A glutamate on one of the target's helices makes a distinctive landmark: in the starting model, the nanobody's CDR3 loop hydrogen-bonds to it through the loop's backbone while laying leucines on the surrounding surface. The target is a helix-turn-helix domain protein. All structures here are computed, and each mutation's effect is deduced from how a model rates the predicted interface, with nothing measured.

Target: MKLTYTVEEVAEVLGISKSSVYNLRNAGTIHQLTKLPGCLFSAKEIQSIAGLETEVNAVNYRALKAENEELAKENAKLKNSIKKITSNVLEITGEFVND

Starting nanobody: QVQLQESGGGLVQAGGSLRLSCAASGGTSSIYYLAWFRQAPGKAREFAAGIFRRSGATDYEDSVKGRFTISRDNAKNTMYLQMNSLKPEDTAVYYCAAQTERIFLTSVLLLASYYWGKGTQVTVSS

Predicted starting complex, target first:
């Protein structure tokens, strides 16, 4: 049972570059263990972050899909309104020509 | 930067109700999506409910549908979670989360692009 991860191991678990691991540490997203020599991270914290990242990606995909569907509906409504306006203009123009 | 502050957690008996609040401050006009996540003891943090700030469209995790209601007051920059018919399995730390429109451009992990509150404890006794 592994209790700590090196920078390389964090990068592998999270699927990111080693430089990104350092950036996440500097931003406070993950925490270097200060009581141990070297640059080590809690395996529990990293696994929890991997799980949360998966959940956040699923939520974000679902949210963006729903927003995309709503925008598509509004776009269709606007296109239909343009068609109605165009049709009314053509009808009125035809009345002038007949008269 | 966006800052989030949860309140309204506490101890409640099963079948009871609680209302959680999440007050947002900072650059709140850029907030696109607001959500509640929860983390039960020994479990990963999981989505519970979310709301689009502009449209008000909502989404719920299946186990809370019909019992939890998310809402927002854009004038107060505050999101709410009304929790009814609470069960012991709803016991968790509840986190408020916010996403802004430009977060994807700057982060390798999507969770790091969210702004997170510190959490509020909800304990449901049997």
């Amino acid at each position: 049972m592994k209790l700590t991860y090196t920078v390389e191991e964090v990068a592998e678990v999270l699927g990111i570059s080693k430089s990104s691991v350092y950036n996440l540490r500097n931003a406070g997203t993950i925490h270097q263990l200060t009581k141990l020599p070297g640059c080590l991270f809690s395996a529990k914290e990293i696994q929890s972050i991997a799980g949360l990242e998966t959940e956040v990606n699923a939520v974000n995909y679902r949210a963006l899909k729903a927003e995309n569907e709503e925008l598509a509906k509004e776009n269709a409504k606007l296109k239909n309104s343009i068609k109605k306006i165009t049709s009314n203009v053509l009808e009125i123009t035809g009345e002038f020509v007949n008269d | 930067q966006v800052q989030l502050q949860e309140s309204g957690g506490g101890l409640v008996q099963a079948g009871g109700s609680l209302r959680l609040s999440c007050a947002a401050s900072g650059g709140t006009s850029s907030i696109y999506y607001l959500a509640w996540f929860r983390q039960a003891p020994g479990k990963a943090r999981e989505f519970a409910a979310g709301i689009f700030r502009r449209s008000g469209a909502t989404d719920y995790e299946d186990s809370v549908k019909g019992r939890f209601t998310i809402s927002r007051d854009n004038a107060k920059n505050t999101m709410y979670l009304q929790m009814n018919s609470l069960k012991p399995e709803d016991t968790a730390v509840y986190y408020c989360a916010a996403q802004t429109e430009r977060i994807f451009l700057t982060s390798v992990l999507l969770l790091a692009s969210y702004y997170w509150g510190k959490g509020t404890q909800v304990t449901v006794s049997s």

Numbering is sequential along each chain, with no antibody scheme. The landmark is target Glu53, held by binder Leu110 and Leu111. Beside it, target Leu52 and Val56 meet the nanobody framework, while CDR1 and CDR2 reach toward target Arg62 and Glu67. Mutations always refer to the binder. Each variant is built from and compared with the reference, the best design so far, initially the starting sequence.

Tyr32Asn/Arg54Tyr/Asp59Tyr greatly reduces predicted binding. In the reference, CDR1 Tyr32 rests on target Glu67, CDR2 Arg54 grazes that residue, and CDR2 Asp59 forms a salt bridge with target Arg62. The variant has no reliable pose. Losing the ring and the charge pair could both hurt, but their effects cannot be separated.

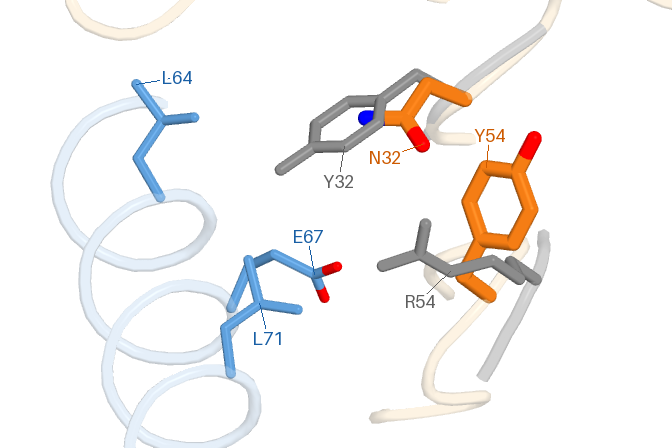
Tyr32Asn/Arg54Tyr overlaid on the reference pose near target Leu64, Glu67 and Leu71, with old side chains gray, new ones orange and target residues blue. Dashes in these pictures mark polar contacts in a single prediction; the text counts only contacts that most of the models share.

With Leu110Phe/Tyr114Phe, predicted binding is sharply reduced. Both positions are in CDR3: Leu110 lies against target Val56, Asn57 and Asn60, and Tyr114 also covers Val56. The model cannot place the variant with confidence. A rigid ring may fit poorly at 110, or the hydroxyl at 114 may matter.

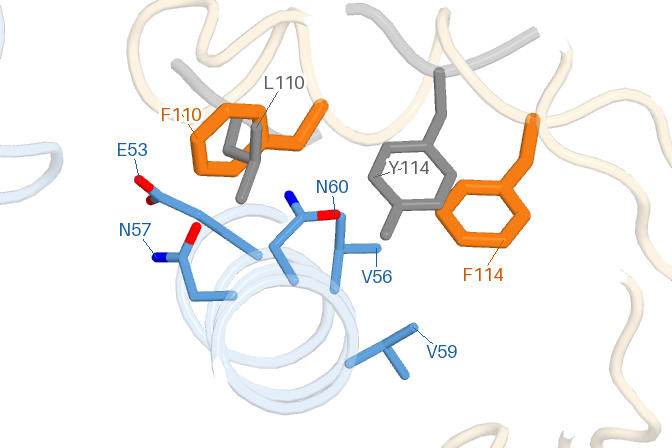
Leu110Phe/Tyr114Phe beside target Glu53, Val56, Asn57 and Asn60.

Leu111Arg/Tyr114His also leaves predicted binding much reduced, with no trustworthy pose. Leu111 normally nestles among target Ile49, Leu52, Glu53 and Val56. Arginine brings a charge to this largely nonpolar patch, while histidine offers Val56 a smaller, more polar ring, so either could be costly.

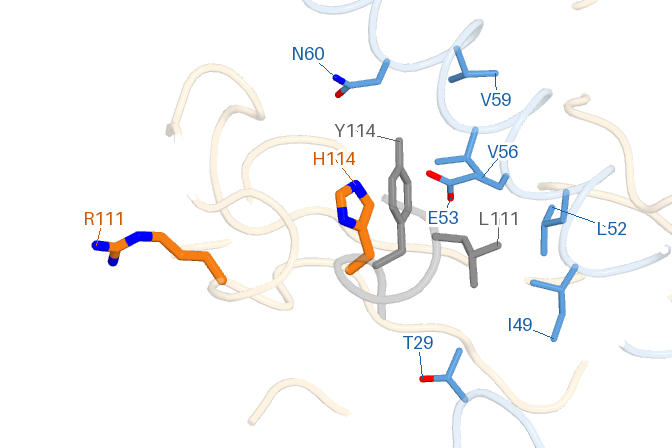
Leu111Arg/Tyr114His overlaid on the reference pose around target Ile49, Leu52 and Val56.

For Leu105Gly/Val108Ile/Tyr114Phe, predicted binding is strongly reduced and the pose is uncertain. Leu105 has no consistent target contact, and Val108 touches Ile16 in a target loop. Glycine might loosen CDR3, and Tyr114 again loses its hydroxyl, but the contacts alone do not explain the result.

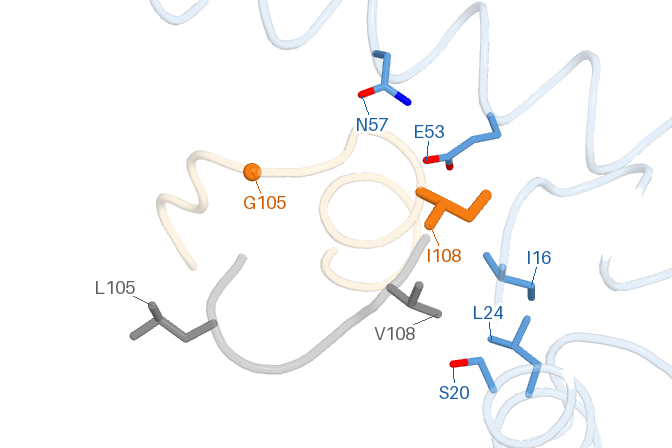
Leu105Gly/Val108Ile overlaid on the reference pose near target Ile16, Ser20 and Leu24.

Leu109Asn/Ala112Met reduces predicted binding by a wide margin. In CDR3, Leu109 lies against target Leu14, Leu24 and Glu53, while Ala112 only brushes Leu24. No dependable pose emerges. Asparagine is probably a poor partner for the target's leucines, though the longer methionine could also crowd the edge.

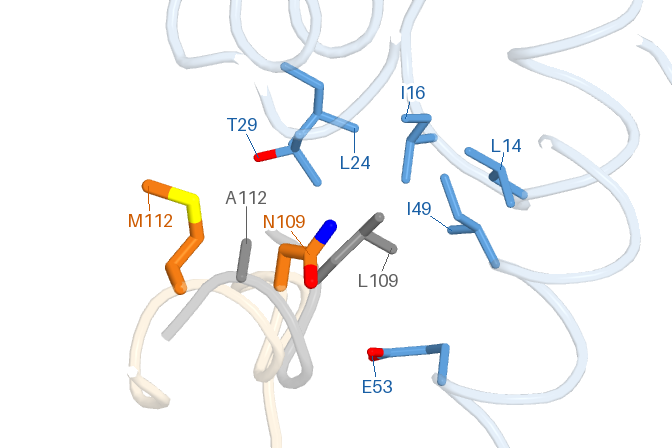
Leu109Asn/Ala112Met overlaid on the reference pose near target Leu14, Leu24 and Glu53.

Phe104Asn/Leu111His brings another large reduction in predicted binding. CDR3 Phe104 covers target Asn60 and Leu64 in the reference, and Leu111 sits by Ile49 and Leu52. Both become more polar, plausibly giving up hydrophobic packing, although there is no credible model of their new contacts.

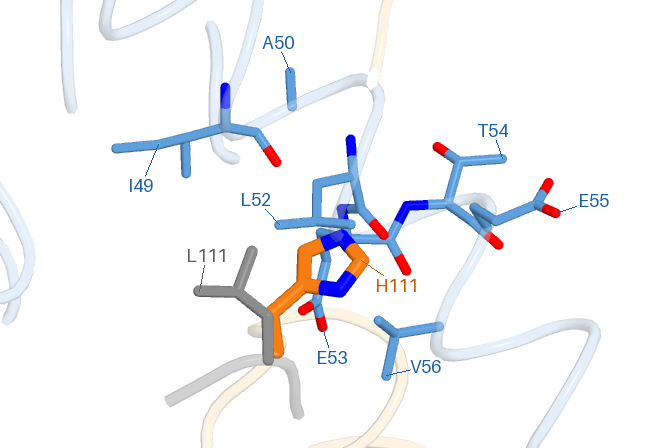
Leu111His overlaid on the reference pose among target Ile49, Leu52, Glu53 and Val56.

With Gln99Leu/Leu111Met, predicted binding is heavily reduced and the placement is unreliable. CDR3 Gln99 only skims target Asn60, and methionine keeps position 111 nonpolar, so the contacts offer little explanation. Gln99 may help shape the loop.

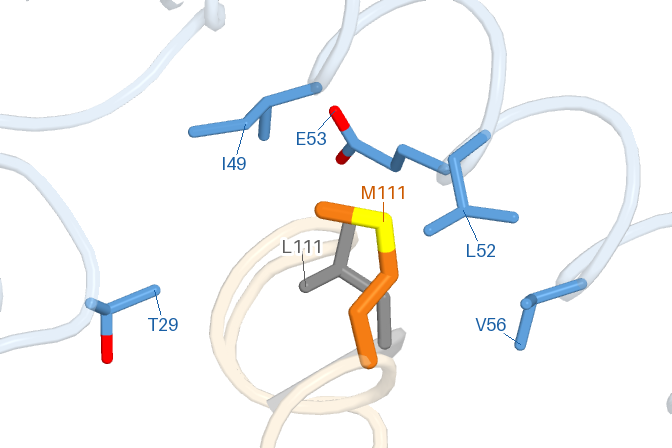
Leu111Met with target Ile49, Leu52, Glu53 and Val56.

Phe104Gln/Val108Phe/Leu110Gln leaves predicted binding essentially unchanged. Gln104 loses the packing on target Asn60 and Leu64, and Phe108 hardly reaches Ile16. Gln110 gives up Val56 but keeps the backbone bond to Glu53, rests on Asn57 and hydrogen-bonds to Asn60. Binder Tyr114 also bonds to Asn60, while framework Phe37 leaves target Glu55. New polar contacts may offset lost packing. The starting sequence remains the reference.

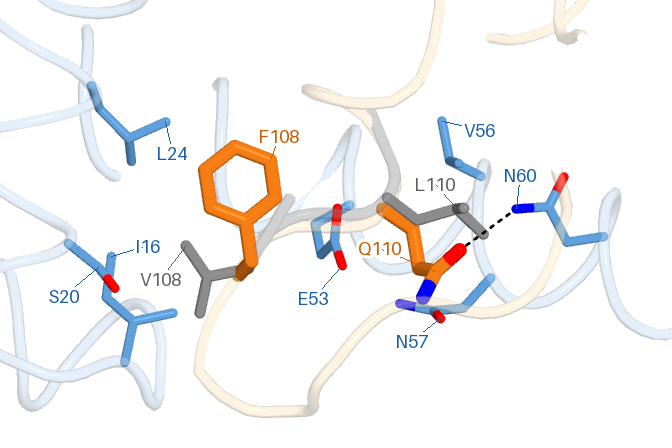
Val108Phe/Leu110Gln near target Ile16, Glu53, Asn57 and Asn60.

Under Arg54Ile/Asp59Gln/Leu111Asn, predicted binding is severely reduced, and the model finds no convincing pose. Arg54 had little contact to lose. Likelier causes are the neutral glutamine, which cannot form a salt bridge with target Arg62, and the polar asparagine facing target Ile49 and Leu52.

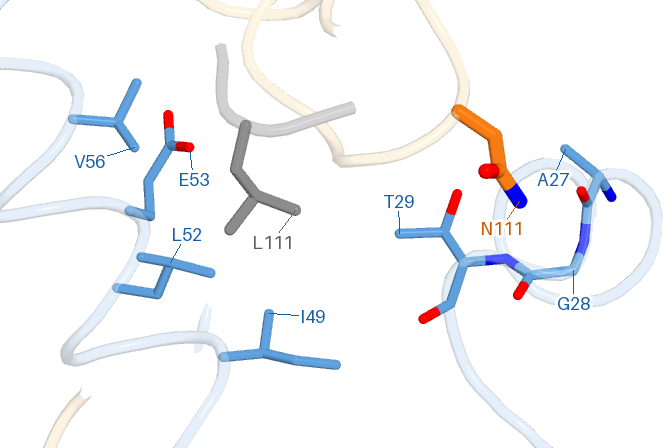
Leu111Asn overlaid on the reference pose near target Thr29, Ile49, Leu52 and Val56.

Val108Ile/Leu110Arg/Leu111Tyr leaves predicted binding far reduced. All three side chains grow, in a stretch of CDR3 that lies against target Ile16, Glu53 and Val56. Although arginine might seem a natural partner for Glu53, no reliable pose supports such a pairing.

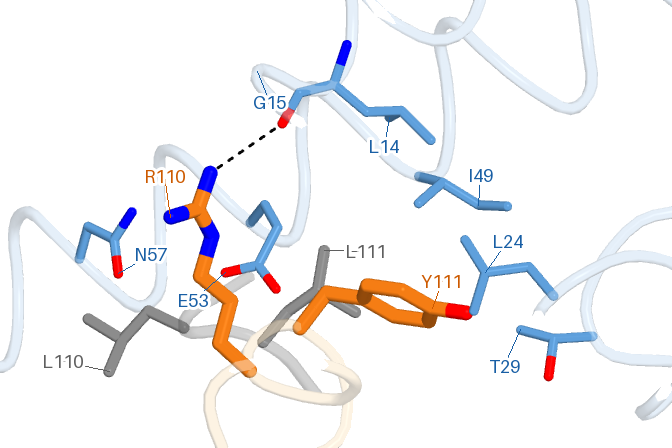
Leu110Arg/Leu111Tyr near target Thr29, Ile49, Glu53 and Asn57.

Phe52Ile/Val108Ile/Leu111Tyr improves predicted binding. In CDR2, position 52 shifts from target Ala63 and Ala66 to Ala66 and Glu67. Ile108 trades Ile16 for a light touch on Leu24. Tyr111 keeps Ile49, Leu52, Val56 and the backbone bond to Glu53, and reaches target Thr29. Elsewhere, binder Tyr32 and Ser55 gain hydrogen bonds to target Asn60 and Glu70 respectively, while Phe37 leaves Glu55.

The previous variant shares Val108Ile/Leu111Tyr, so the difference comes from gaining Ile52, keeping Leu110, or both. All three mutations carry forward as the new reference.

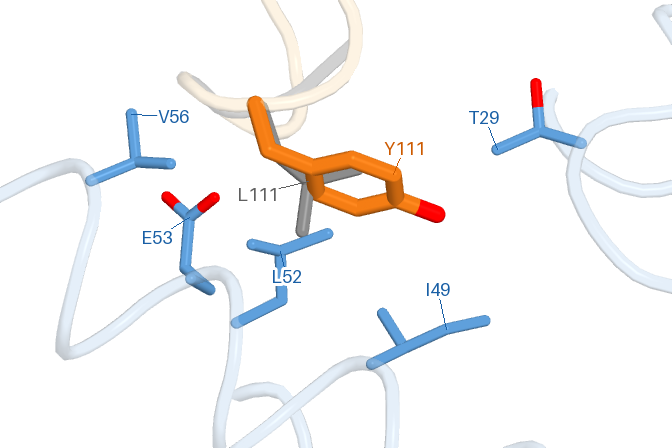
Leu111Tyr among target Thr29, Ile49, Leu52, Glu53 and Val56.

With Ile52Leu/Asp59Glu/Gln99Leu, predicted binding is greatly reduced and the pose becomes doubtful. Leucine changes the branching against target Ala66 and Glu67, and glutamate lengthens the side chain paired with target Arg62. Conservative swaps can upset a close fit, but Gln99Leu appears in an earlier large drop and is equally suspect.

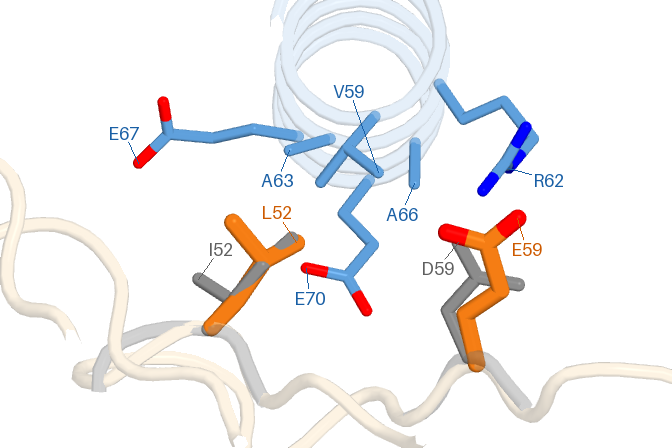
Ile52Leu/Asp59Glu overlaid on the reference pose near target Arg62, Ala66 and Glu67.

Predicted binding is improved with Ser55Tyr/Ala112Glu. Ser55 hydrogen-bonded to target Glu70, whereas the tyrosine lies against Glu70 and extends its hydroxyl to Glu74. Ala112 only grazed target Thr29, and the glutamate hydrogen-bonds to it. These longer reaches at opposite edges of the site apparently outweigh binder Leu109 leaving target Leu14 and framework Trp116 leaving target Leu52. This variant becomes the reference.

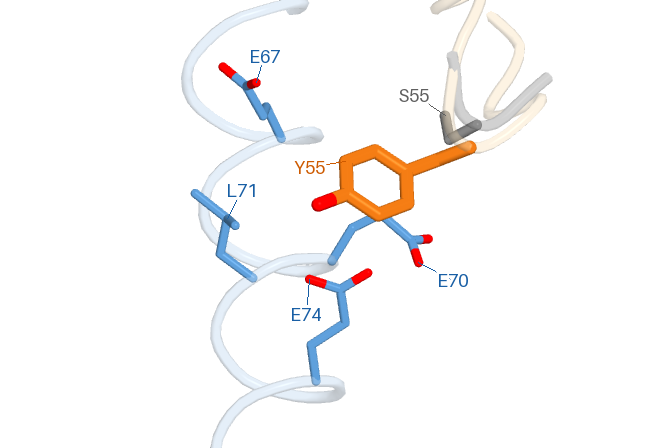
Ser55Tyr alongside target Glu67, Glu70, Leu71 and Glu74.

Arg102Lys/Leu109Ile/Leu110Phe reduces predicted binding. In the reference, CDR3 Arg102 rests on target Leu64 and forms a salt bridge with Glu67, but lysine holds neither despite its matching charge. Ile109 preserves the contacts with target Leu24 and Glu53. Phe110 keeps the backbone bond and lies on Glu53 and Asn57, losing Val56 and Asn60. Binder Tyr114 gains a hydrogen bond to Asn60, which seemingly cannot make up for the losses at 102 and 110.

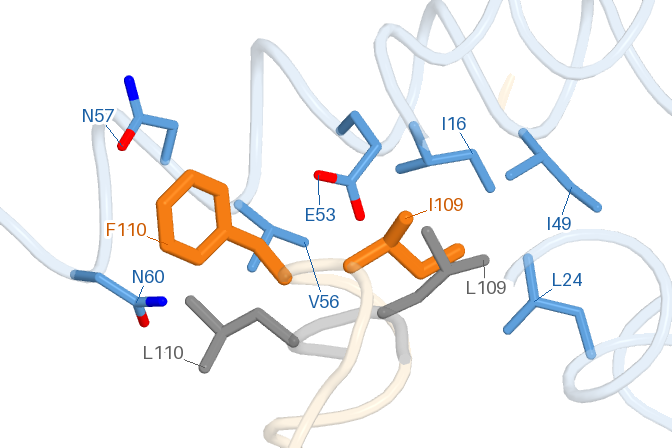
Leu109Ile/Leu110Phe near target Leu24, Glu53, Val56 and Asn57.

For Ile52Phe/Arg102Trp, predicted binding is steeply reduced. Phe52 returns to target Ala63 and Ala66, while Trp102 covers Asn60 and Leu64 but cannot form the salt bridge to Glu67. Binder Arg54 and Tyr55 lose their salt bridge and hydrogen bond with target Glu74, and Phe37 leaves Leu52. The two rings may shift the nanobody away from the helix's acidic stretch.

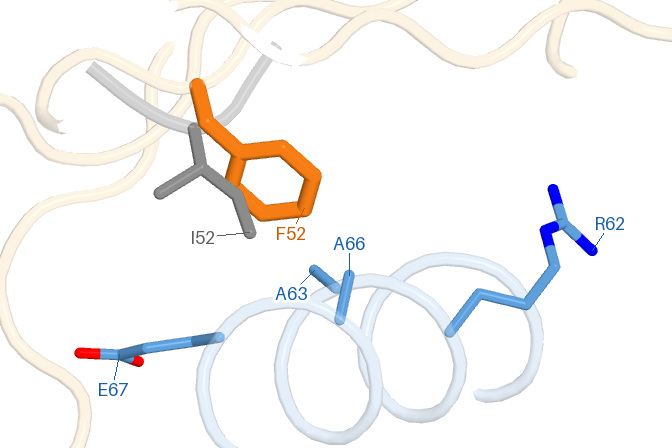
Ile52Phe beside target Arg62, Ala63, Ala66 and Glu67.

Ile52Trp/Leu109His results in much reduced predicted binding, without a well-defined pose. Tryptophan may be too bulky where isoleucine fits against target Ala66 and Glu67. Histidine, like the earlier asparagine, also puts a polar group at 109 beside target Leu24.

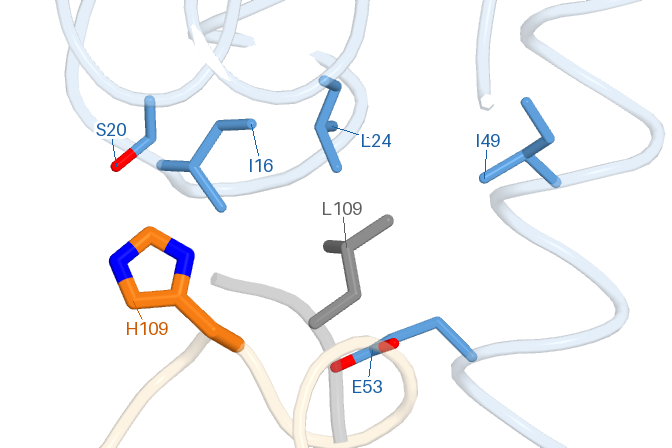
Leu109His overlaid on the reference pose near target Leu24, Ile49 and Glu53.

With Tyr55Phe/Tyr111Ala, predicted binding is improved. Phe55 gives up the hydrogen bond to target Glu74 but spreads over Glu67, Glu70 and Leu71, where the glutamates' carbon stems and the leucine suit a nonpolar ring. Ala111 loses target Ile49 and Val56 yet keeps Leu52 and the backbone bond to Glu53. Binder Leu109 takes over Ile49, and Tyr114 hydrogen-bonds to Asn60 as Leu110 withdraws from it. Bulk at 111 thus seems dispensable when a neighbor fills in, though neither mutation can be credited alone. Both enter the reference.

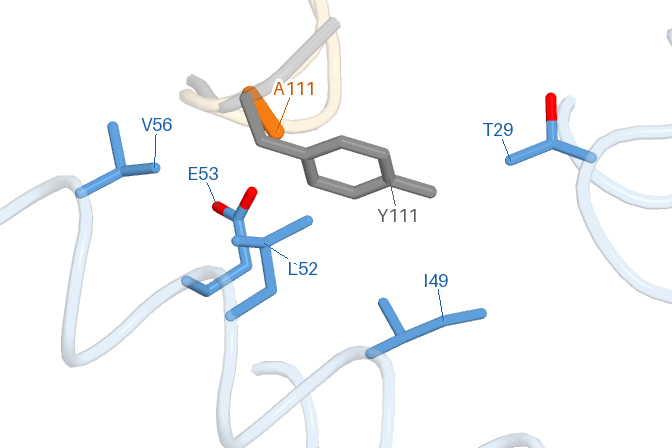
Tyr111Ala among target Ile49, Leu52, Glu53 and Val56.

Tyr32Arg/Tyr33Ala/Arg54Lys drastically reduces predicted binding and yields no dependable pose. It removes the CDR1 rings that rest on target Glu67 (Tyr32) and on Val59 and Ala63 (Tyr33), and it alters the side chain paired with Glu74. Positive charges near the glutamates apparently cannot compensate for the missing aromatic surface, though the individual effects are unknown.

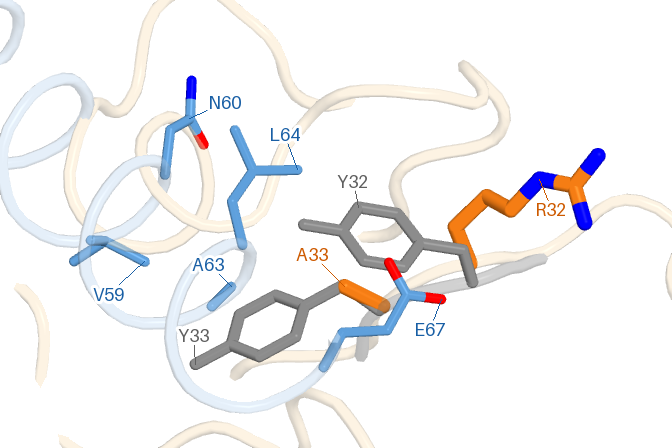
Tyr32Arg/Tyr33Ala overlaid on the reference pose near target Val59, Ala63 and Glu67.

The best design overall is the reference reached with Tyr55Phe/Tyr111Ala, which differs from the start by Phe52Ile/Ser55Phe/Val108Ile/Leu111Ala/Ala112Glu. Its predicted binding is greatly improved over the starting nanobody, and its interface is modelled with confidence.

Final nanobody: QVQLQESGGGLVQAGGSLRLSCAASGGTSSIYYLAWFRQAPGKAREFAAGIIRRFGATDYEDSVKGRFTISRDNAKNTMYLQMNSLKPEDTAVYYCAAQTERIFLTSILLAESYYWGKGTQVTVSS

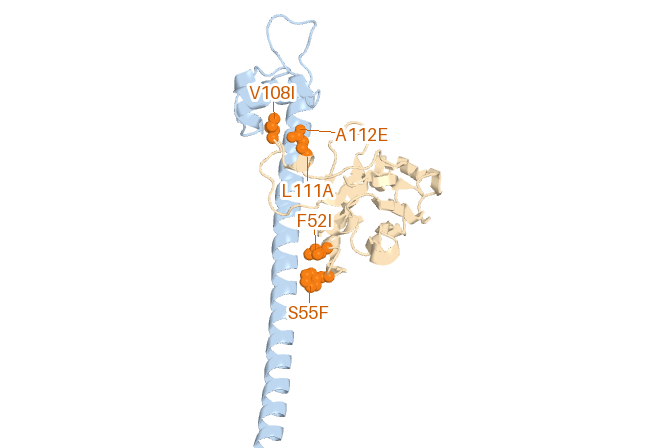
The whole final complex, with the target pale blue, the binder pale orange and side chains that differ from the start as orange spheres.

The predictions favor a binder that holds target Glu53 through the backbone of positions 110 and 111 and surrounds it with nonpolar packing. Ile108 covers target Ile16, Ser20 and Leu24, Leu109 covers Leu24 and Ile49, and Leu110 rests on Val56 and Asn57. Position 111 can be as small as alanine, and glutamine at 110 is tolerated in one combination. Framework Phe37, Arg45 and Phe47 cover target Leu52, Val56 and Val59, while Tyr114 offers its ring to Val56 and its hydroxyl to Asn60.

Farther along the helix, the models favor tyrosines at 32 and 33, a compact isoleucine at 52 and an aromatic ring at 55. Complementary charges complete the site: binder Asp59 with target Arg62, Arg102 with Glu67, and Arg54 with Glu74. Glu112 is carried along, but its bond to target Thr29 is not among the final contacts.

The predictions argue against asparagine or histidine at 109 and 111, arginine at 110 or 111, phenylalanine at 110, large rings at 52 and leucine at 99. They also discourage replacing the salt-bridging residues, even with ones of like charge. Because every variant combines mutations, these are patterns across combinations, and whether any of these designs binds remains untested.